Nanobody design against an SCP2 sterol-binding domain-containing protein

The target is an SCP2 sterol-binding domain-containing protein from Bacteroidota.

Target sequence: MDLTTATQKVQEKLQAAAGSLDATVKFVLGSEGTVFLNGNTNEVSNEDQDAQCTVMMEMADFHSMMDGDLNPMSAFMGGQMKIEGDMSVAMKLSSIFG

Starting nanobody, numbered sequentially along the chain: QVQLQESGGGLVQAGGSLRLSCTTSGFIDSISVLSWFRQAPGEEREFVGAISTSDGYTDYADSVKGRFTISRDNAKNTFYLQMNSLKTEDTAVYYCAAAAPSRSKEKVYVVYWGQGTQVTVSS

The two are predicted to dock like this:
Amino acid sequence: MDLTTATQKVQEKLQAAAGSLDATVKFVLGSEGTVFLNGNTNEVSNEDQDAQCTVMMEMADFHSMMDGDLNPMSAFMGGQMKIEGDMSVAMKLSSIFG
Amino acid sequence: QVQLQESGGGLVQAGGSLRLSCTTSGFIDSISVLSWFRQAPGEEREFVGAISTSDGYTDYADSVKGRFTISRDNAKNTFYLQMNSLKTEDTAVYYCAAAAPSRSKEKVYVVYWGQGTQVTVSS
């Protein structure tokens, strides 16, 4: 999975969850780049901006999560996903991306 | 440092109920998430459920939704997993876990684990 595909998948998940996330989130996908999302505007970009919640994981683990092969809470508790910032925002991502 | 200790495991017949307890100690005021995981022999550790300490939001694995409930008693620094309508596939070692900010790097979360308690569901 490349960054362009990852960005499209994030956009699809955010649109499907429309209005359920009132926060900004940034995915840092190893060395592949970032996916920034704004749940207030339902917009996604690859610009590296400050976010209320930053999720750090490798692209391979992100791909597994998006395919349903890696539970978001399992990834967090297992160390494949590191979280910085607002944990309450992070927990809501489980419903959007789980 | 956060320490966790599970209790309440045991042998129960299918269809029965059991309540697990997890007592927390140490730097517990900063705990952000409390959760339960389980692991059957030869399998990877599986998410069971979690509760946010800030607003009480809960999430459960589909396999236990409607049968298991997480609750807290803040006065006792304890949280619980109420397991109803138990099935043989619920047999596992159950672990409680807590996520709290790192003392040396604020806003980076660290996960602390208990030692586990065995639950065996017989047919």

All structures and binding effects here are computed, not measured, and may be mistaken.

The first candidate, Val110→Ser in the binder's CDR3, is predicted to be neutral. Neither side chain makes steady contact with the target, which may be why polarity matters little here. Binder Lys107 gains contact with target Glu84, but the starting design stays.

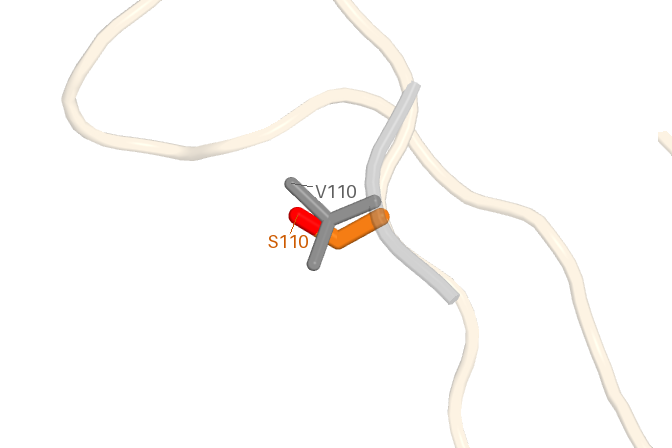
Val110→Ser, with the old side chain gray and the new one orange; target residues, blue in close-ups, are too distant to appear. Dashes in these pictures mark polar contacts in a single prediction; some don't hold up in repeat predictions, and the text doesn't count them.

Tyr57→Trp + Asp59→Arg gives a poorer predicted binder. In the starting CDR2, Tyr57 rests against target Met91 and Asp59 hydrogen-bonds to target Ser94. The variant cannot be placed reliably on the target, so its contacts are unknown and neither swap can be singled out.

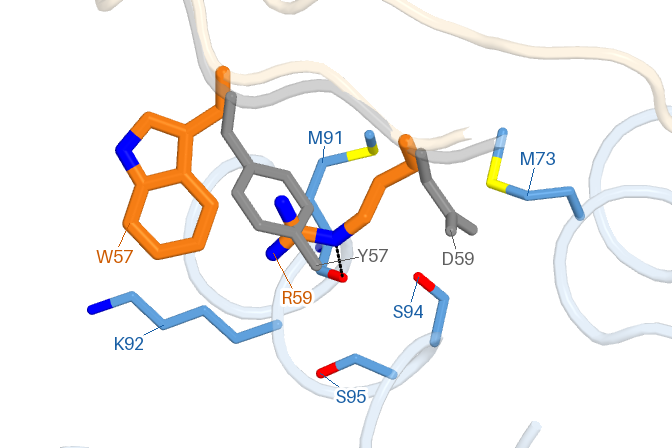
Tyr57→Trp + Asp59→Arg, with target Met91, Lys92, Ser94 and Ser95.

Ser32→Tyr + Val111→Ala scores below the starting design. Beforehand, Ser32 in CDR1 touches target Met87, while Val111 in CDR3 lies against target Phe76 and Met77. The new binding arrangement is too uncertain to explain the loss.

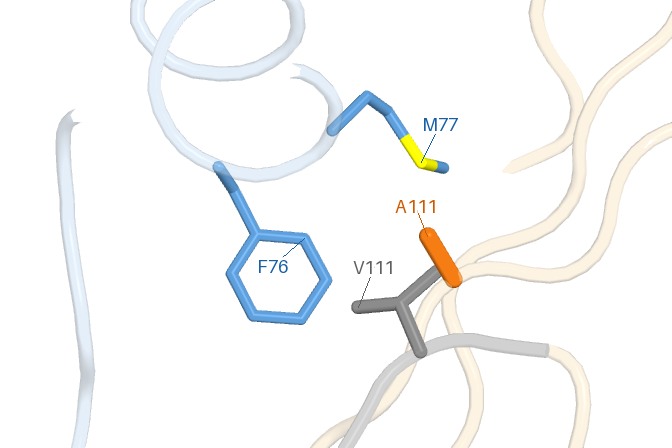
Val111→Ala, with target Phe76 and Met77.

Ala97→Phe + Ala99→Leu is predicted to impair binding. These CDR3 alanines face the target, Ala97 grazing its Met77 and Ala99 meeting its Phe76. Larger side chains may crowd that helix, though there is no dependable model of this complex.

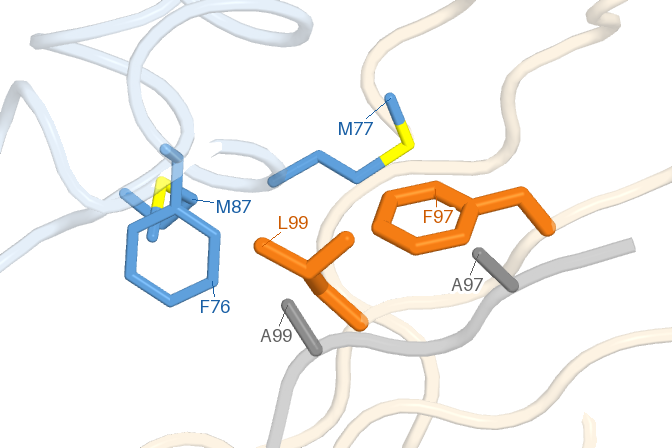
Ala97→Phe + Ala99→Leu, with target Phe76, Met77 and Met87.

Ile51→Met scores about level with the start and is not kept. This CDR2 isoleucine only brushes target Met91, and methionine finds no stable partner. Elsewhere, binder Phe47 gains contact with target Ser74, while binder Val111 loses target Phe76.

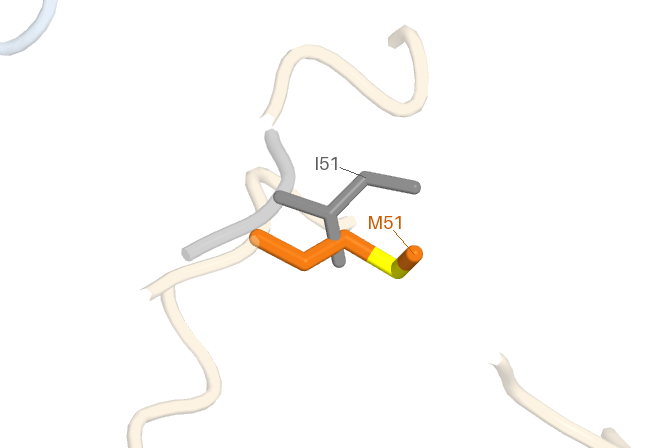
Ile51→Met, with no target residue near enough to draw.

Val111→Ala alone is predicted to improve binding and becomes the best design so far. Alanine still touches target Phe76 and Met77, and binder Ala50, Ala97 and Ala99 now reach target Met91, Met77 and Met87, respectively. The smaller side chain probably lets the surfaces settle closer. This also implicates Ser32→Tyr in the earlier pair's decline.

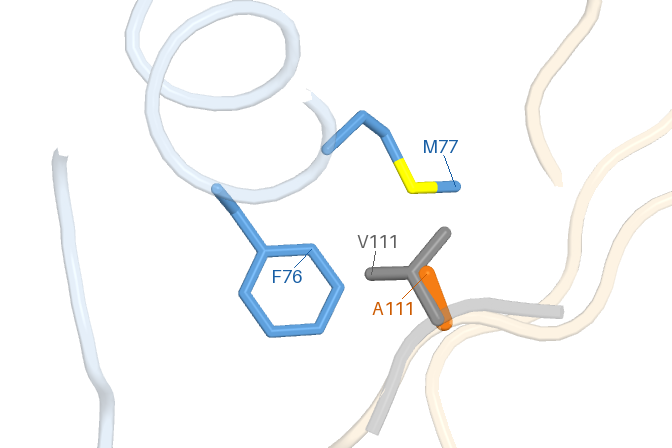
Val111→Ala, beside target Phe76 and Met77.

Ser35→Val + Ser52→Met is expected to reduce affinity. Both serines make only marginal contact, whereas Val35 in CDR1 meets target Met77, and Met52 in CDR2 covers target Met87, Ser88 and Met91. However, target Lys92 loses the salt bridge to binder Asp55 and the contact with binder Tyr57 that it has in the best design so far. Those losses may outweigh the added hydrophobic packing.

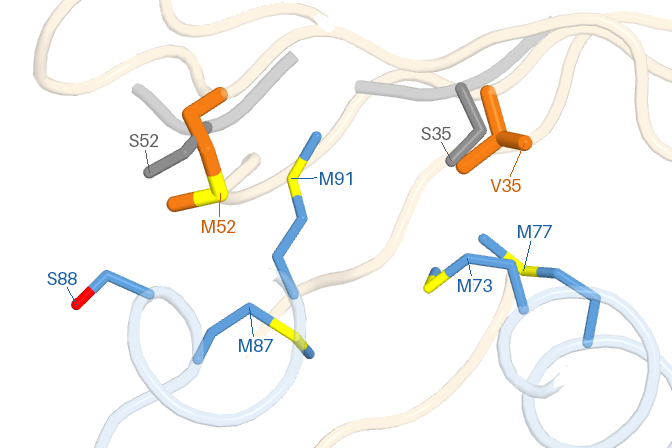
Ser35→Val + Ser52→Met, with target Met77, Met87, Ser88 and Met91.

Asp59→Gly is predicted to be deleterious. Glycine cannot replace the carboxylate's hydrogen bond to target Ser94 and makes no lasting contact of its own. The missing bond is a likely cause, although a more flexible CDR2 could contribute.

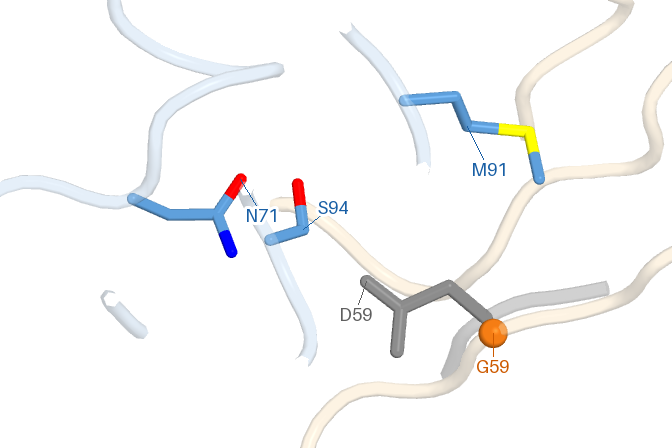
Asp59→Gly, with target Asn71, Met91 and Ser94.

Tyr57→Gln makes a much poorer predicted binder. The tyrosine lies across target Met91 and Lys92, but glutamine only skims Met91, and binder Asp55 loses its salt bridge to Lys92. A broad ring seems to support both long target side chains, perhaps positioning the lysine for its acidic partner.

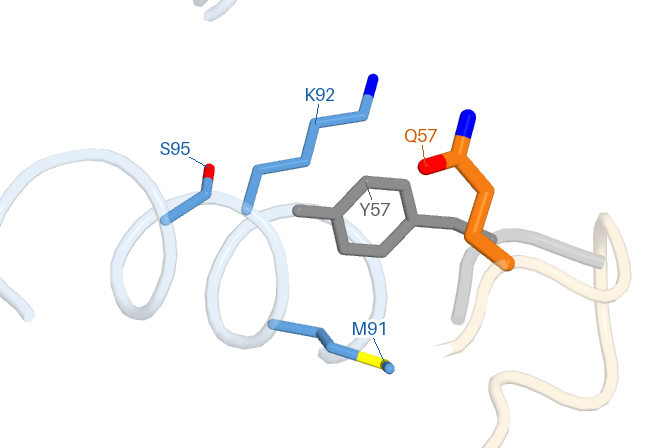
Tyr57→Gln, with target Met91, Lys92 and Ser95.

Asp55→Glu in CDR2 scores far below the best design so far. Glutamate keeps the salt bridge to target Lys92, binder Tyr57 gains a hydrogen bond to target Ser95, and binder Tyr109 loses its packing against target Gly85. These contacts do not explain so large a drop, but the result suggests that matching the charge is not enough.

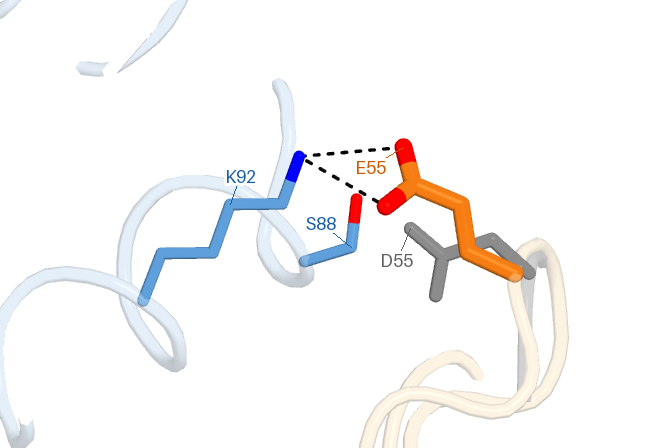
Asp55→Glu, with target Ser88 and Lys92.

With Ala99→Ile, binding is predicted to weaken. Isoleucine retains alanine's contacts with target Phe76 and Met87 and adds Met77. Its CDR3 neighbors give ground, however: Ala97 leaves target Met77, Val108 leaves target Glu84, and Tyr109 loses a backbone hydrogen bond to target Ile83. Extra bulk probably displaces the loop, which also fits the earlier candidate containing Leu99.

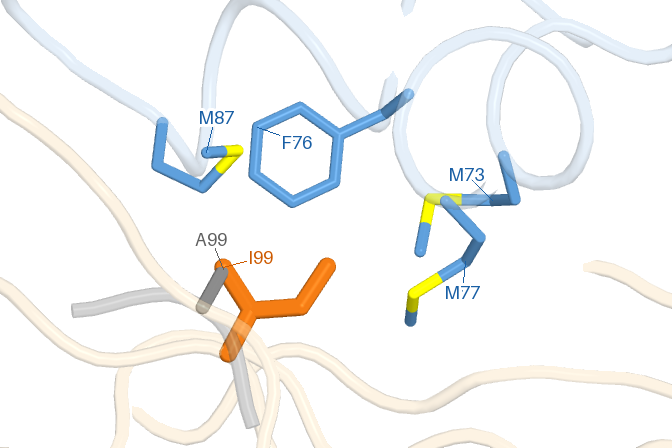
Ala99→Ile, with target Met73, Phe76, Met77 and Met87.

Ala111→Gly is a better predicted binder and is carried forward. Contact with target Phe76 and Met77 becomes faint at this position, while framework Phe37 of the binder gains target Met73. The progression from valine to alanine to glycine suggests that making room here is worth more than direct packing.

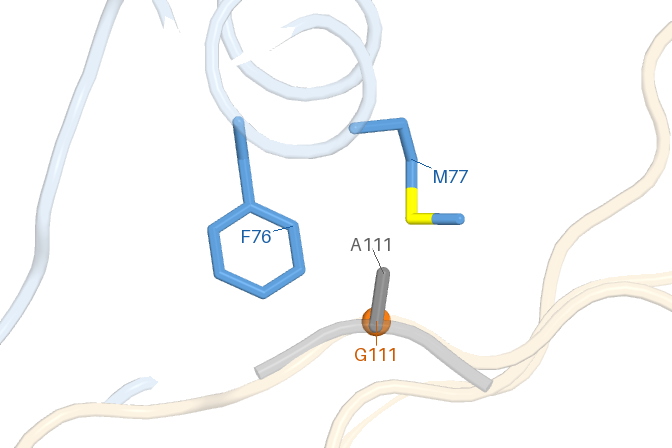
Ala111→Gly, with target Phe76 and Met77.

Val33→Phe is expected to reduce affinity sharply. The CDR1 valine already sits among target Met73, Met87 and Met91. Phenylalanine also reaches target Phe76, but binder Tyr57 parts from target Lys92 and binder Ala99 from target Met87. The ring may wedge apart surfaces that valine lets close.

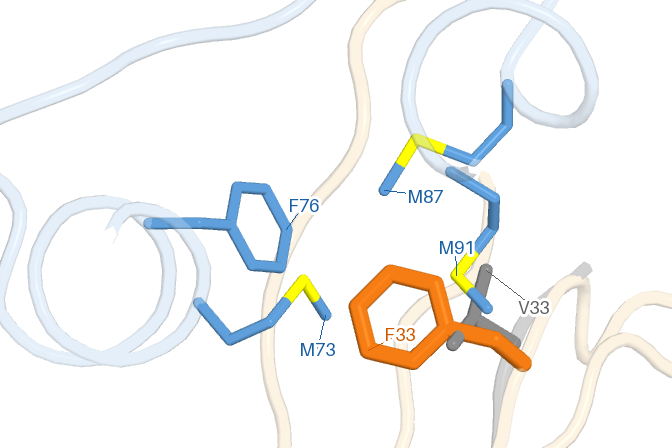
Val33→Phe, with target Met73, Phe76, Met87 and Met91.

Val110→Ser, now alongside Gly111, leaves predicted binding essentially unchanged and is not adopted. Either residue merely grazes target Phe76, consistent with a side chain that contributes little to the interface.

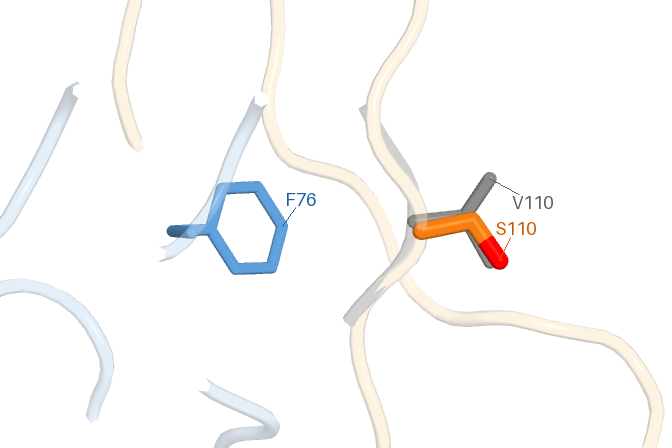
Val110→Ser, with target Phe76.

Ser104→Arg is predicted to be neutral, so serine stays. Neither residue at this CDR3 position holds a contact with the target, and the added charge apparently finds no partner there.

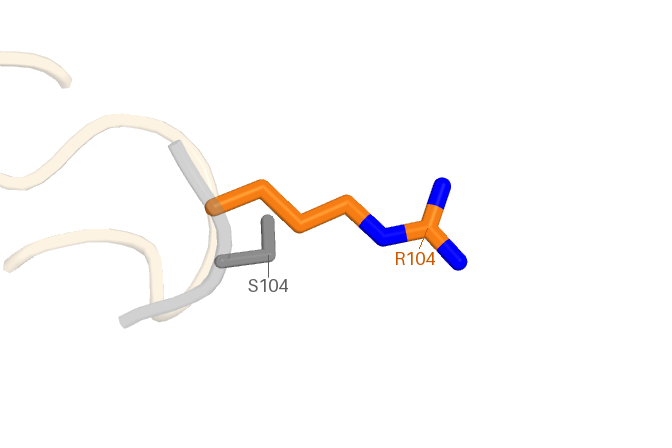
Ser104→Arg, with no target residue close enough to show.

Ser52→Pro is predicted to be strongly deleterious. Serine lightly touches target Ser88 and Met91, and proline presses more fully against Met91. Yet binder Tyr57 loses both Met91 and Lys92 on the target, and binder Asp55 loses its salt bridge. Proline may distort CDR2; since the Met52 candidate also lost its hold on Lys92, this position seems to suit a small residue that preserves the loop's shape.

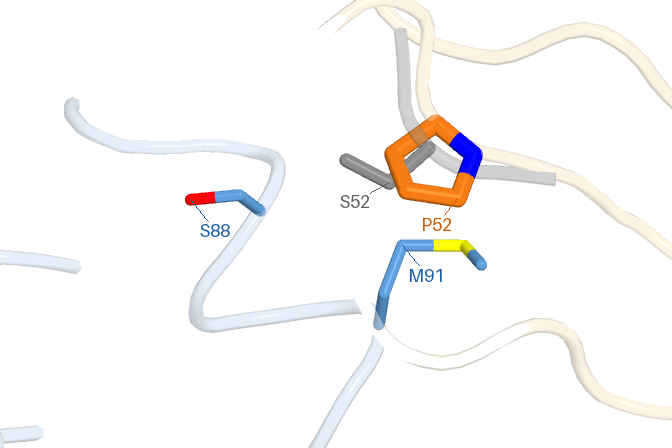
Ser52→Pro, with target Ser88 and Met91.

Ser32→Arg + Ser54→Met scores about the same as the best design so far and is set aside. Arg32 contacts target Met87 as serine did, and Met54 in CDR2 remains at the fringe of target Ser88. Arginine's apparent tolerance suggests that size alone does not explain the cost of Tyr32.

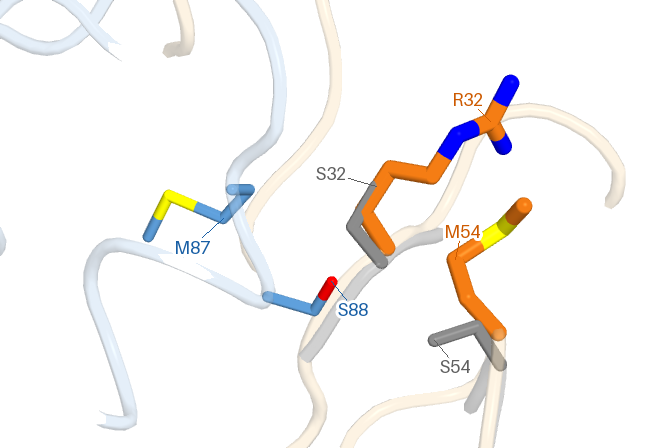
Ser32→Arg + Ser54→Met, with target Met87 and Ser88.

Lys107→Gly + Val108→Gly is expected to enhance affinity and is kept. In CDR3, Lys107 only skirted target Ile83, Glu84 and Gly85, whereas Gly107 forms a backbone-to-backbone hydrogen bond with Gly85. Gly108 gives up most of valine's contact with target Glu84, which now forms a salt bridge with binder Lys105, while binder Tyr109 loses its backbone bond to target Ile83. Glycine's flexibility may let the loop refit along this strand and the adjoining loop, though neither swap can be credited separately.

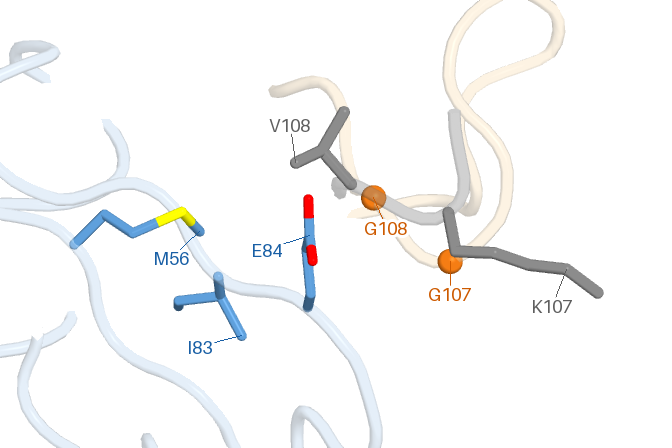
Lys107→Gly + Val108→Gly, with target Met56, Ile83 and Glu84.

The best design overall carries Lys107→Gly + Val108→Gly + Val111→Gly. It is a far better predicted binder than the start, with a confidently modelled interface.

Final sequence: QVQLQESGGGLVQAGGSLRLSCTTSGFIDSISVLSWFRQAPGEEREFVGAISTSDGYTDYADSVKGRFTISRDNAKNTFYLQMNSLKTEDTAVYYCAAAAPSRSKEGGYVGYWGQGTQVTVSS

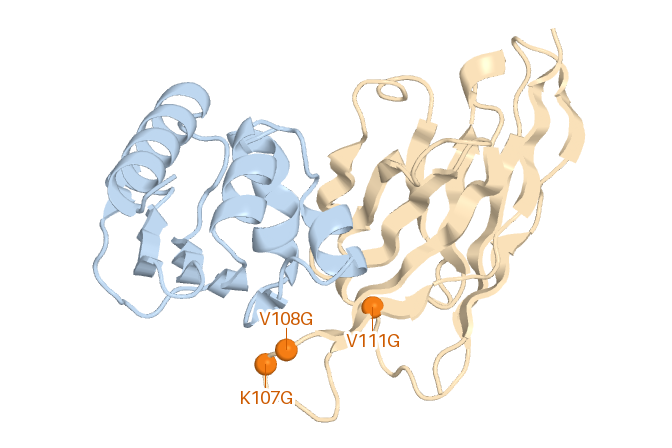
The final complex, with the target pale blue, the binder pale orange and the changed residues as orange spheres.

The predictions favor a binder that fits closely over the target's hydrophobic patch of Met73, Phe76, Met77, Met87 and Met91. The binder covers it with aromatic side chains at framework Phe37, Phe47 and Trp113 and at CDR3 Tyr109, which also hydrogen-bonds to the backbone of target Gly85 and Met87. Between these, the favored binder residues are compact: Val33, Ala50, Ala97, Ala99 and Gly111.

Around that patch, the models favor keeping binder Tyr57 against target Met91 and Lys92, binder Asp55 paired with that lysine, and binder Asp59 bonded to target Ser94, with serine retained at binder position 52. In CDR3, they favor Gly107 and Gly108 together, with Lys105 available to target Glu84. They argue against adding bulk at binder positions 33 and 99, placing proline at 52, lengthening Asp55, or removing the ring at 57 or the carboxylate at 59. On this target, extra local packing tends to lower predicted affinity when it costs neighboring residues their contacts.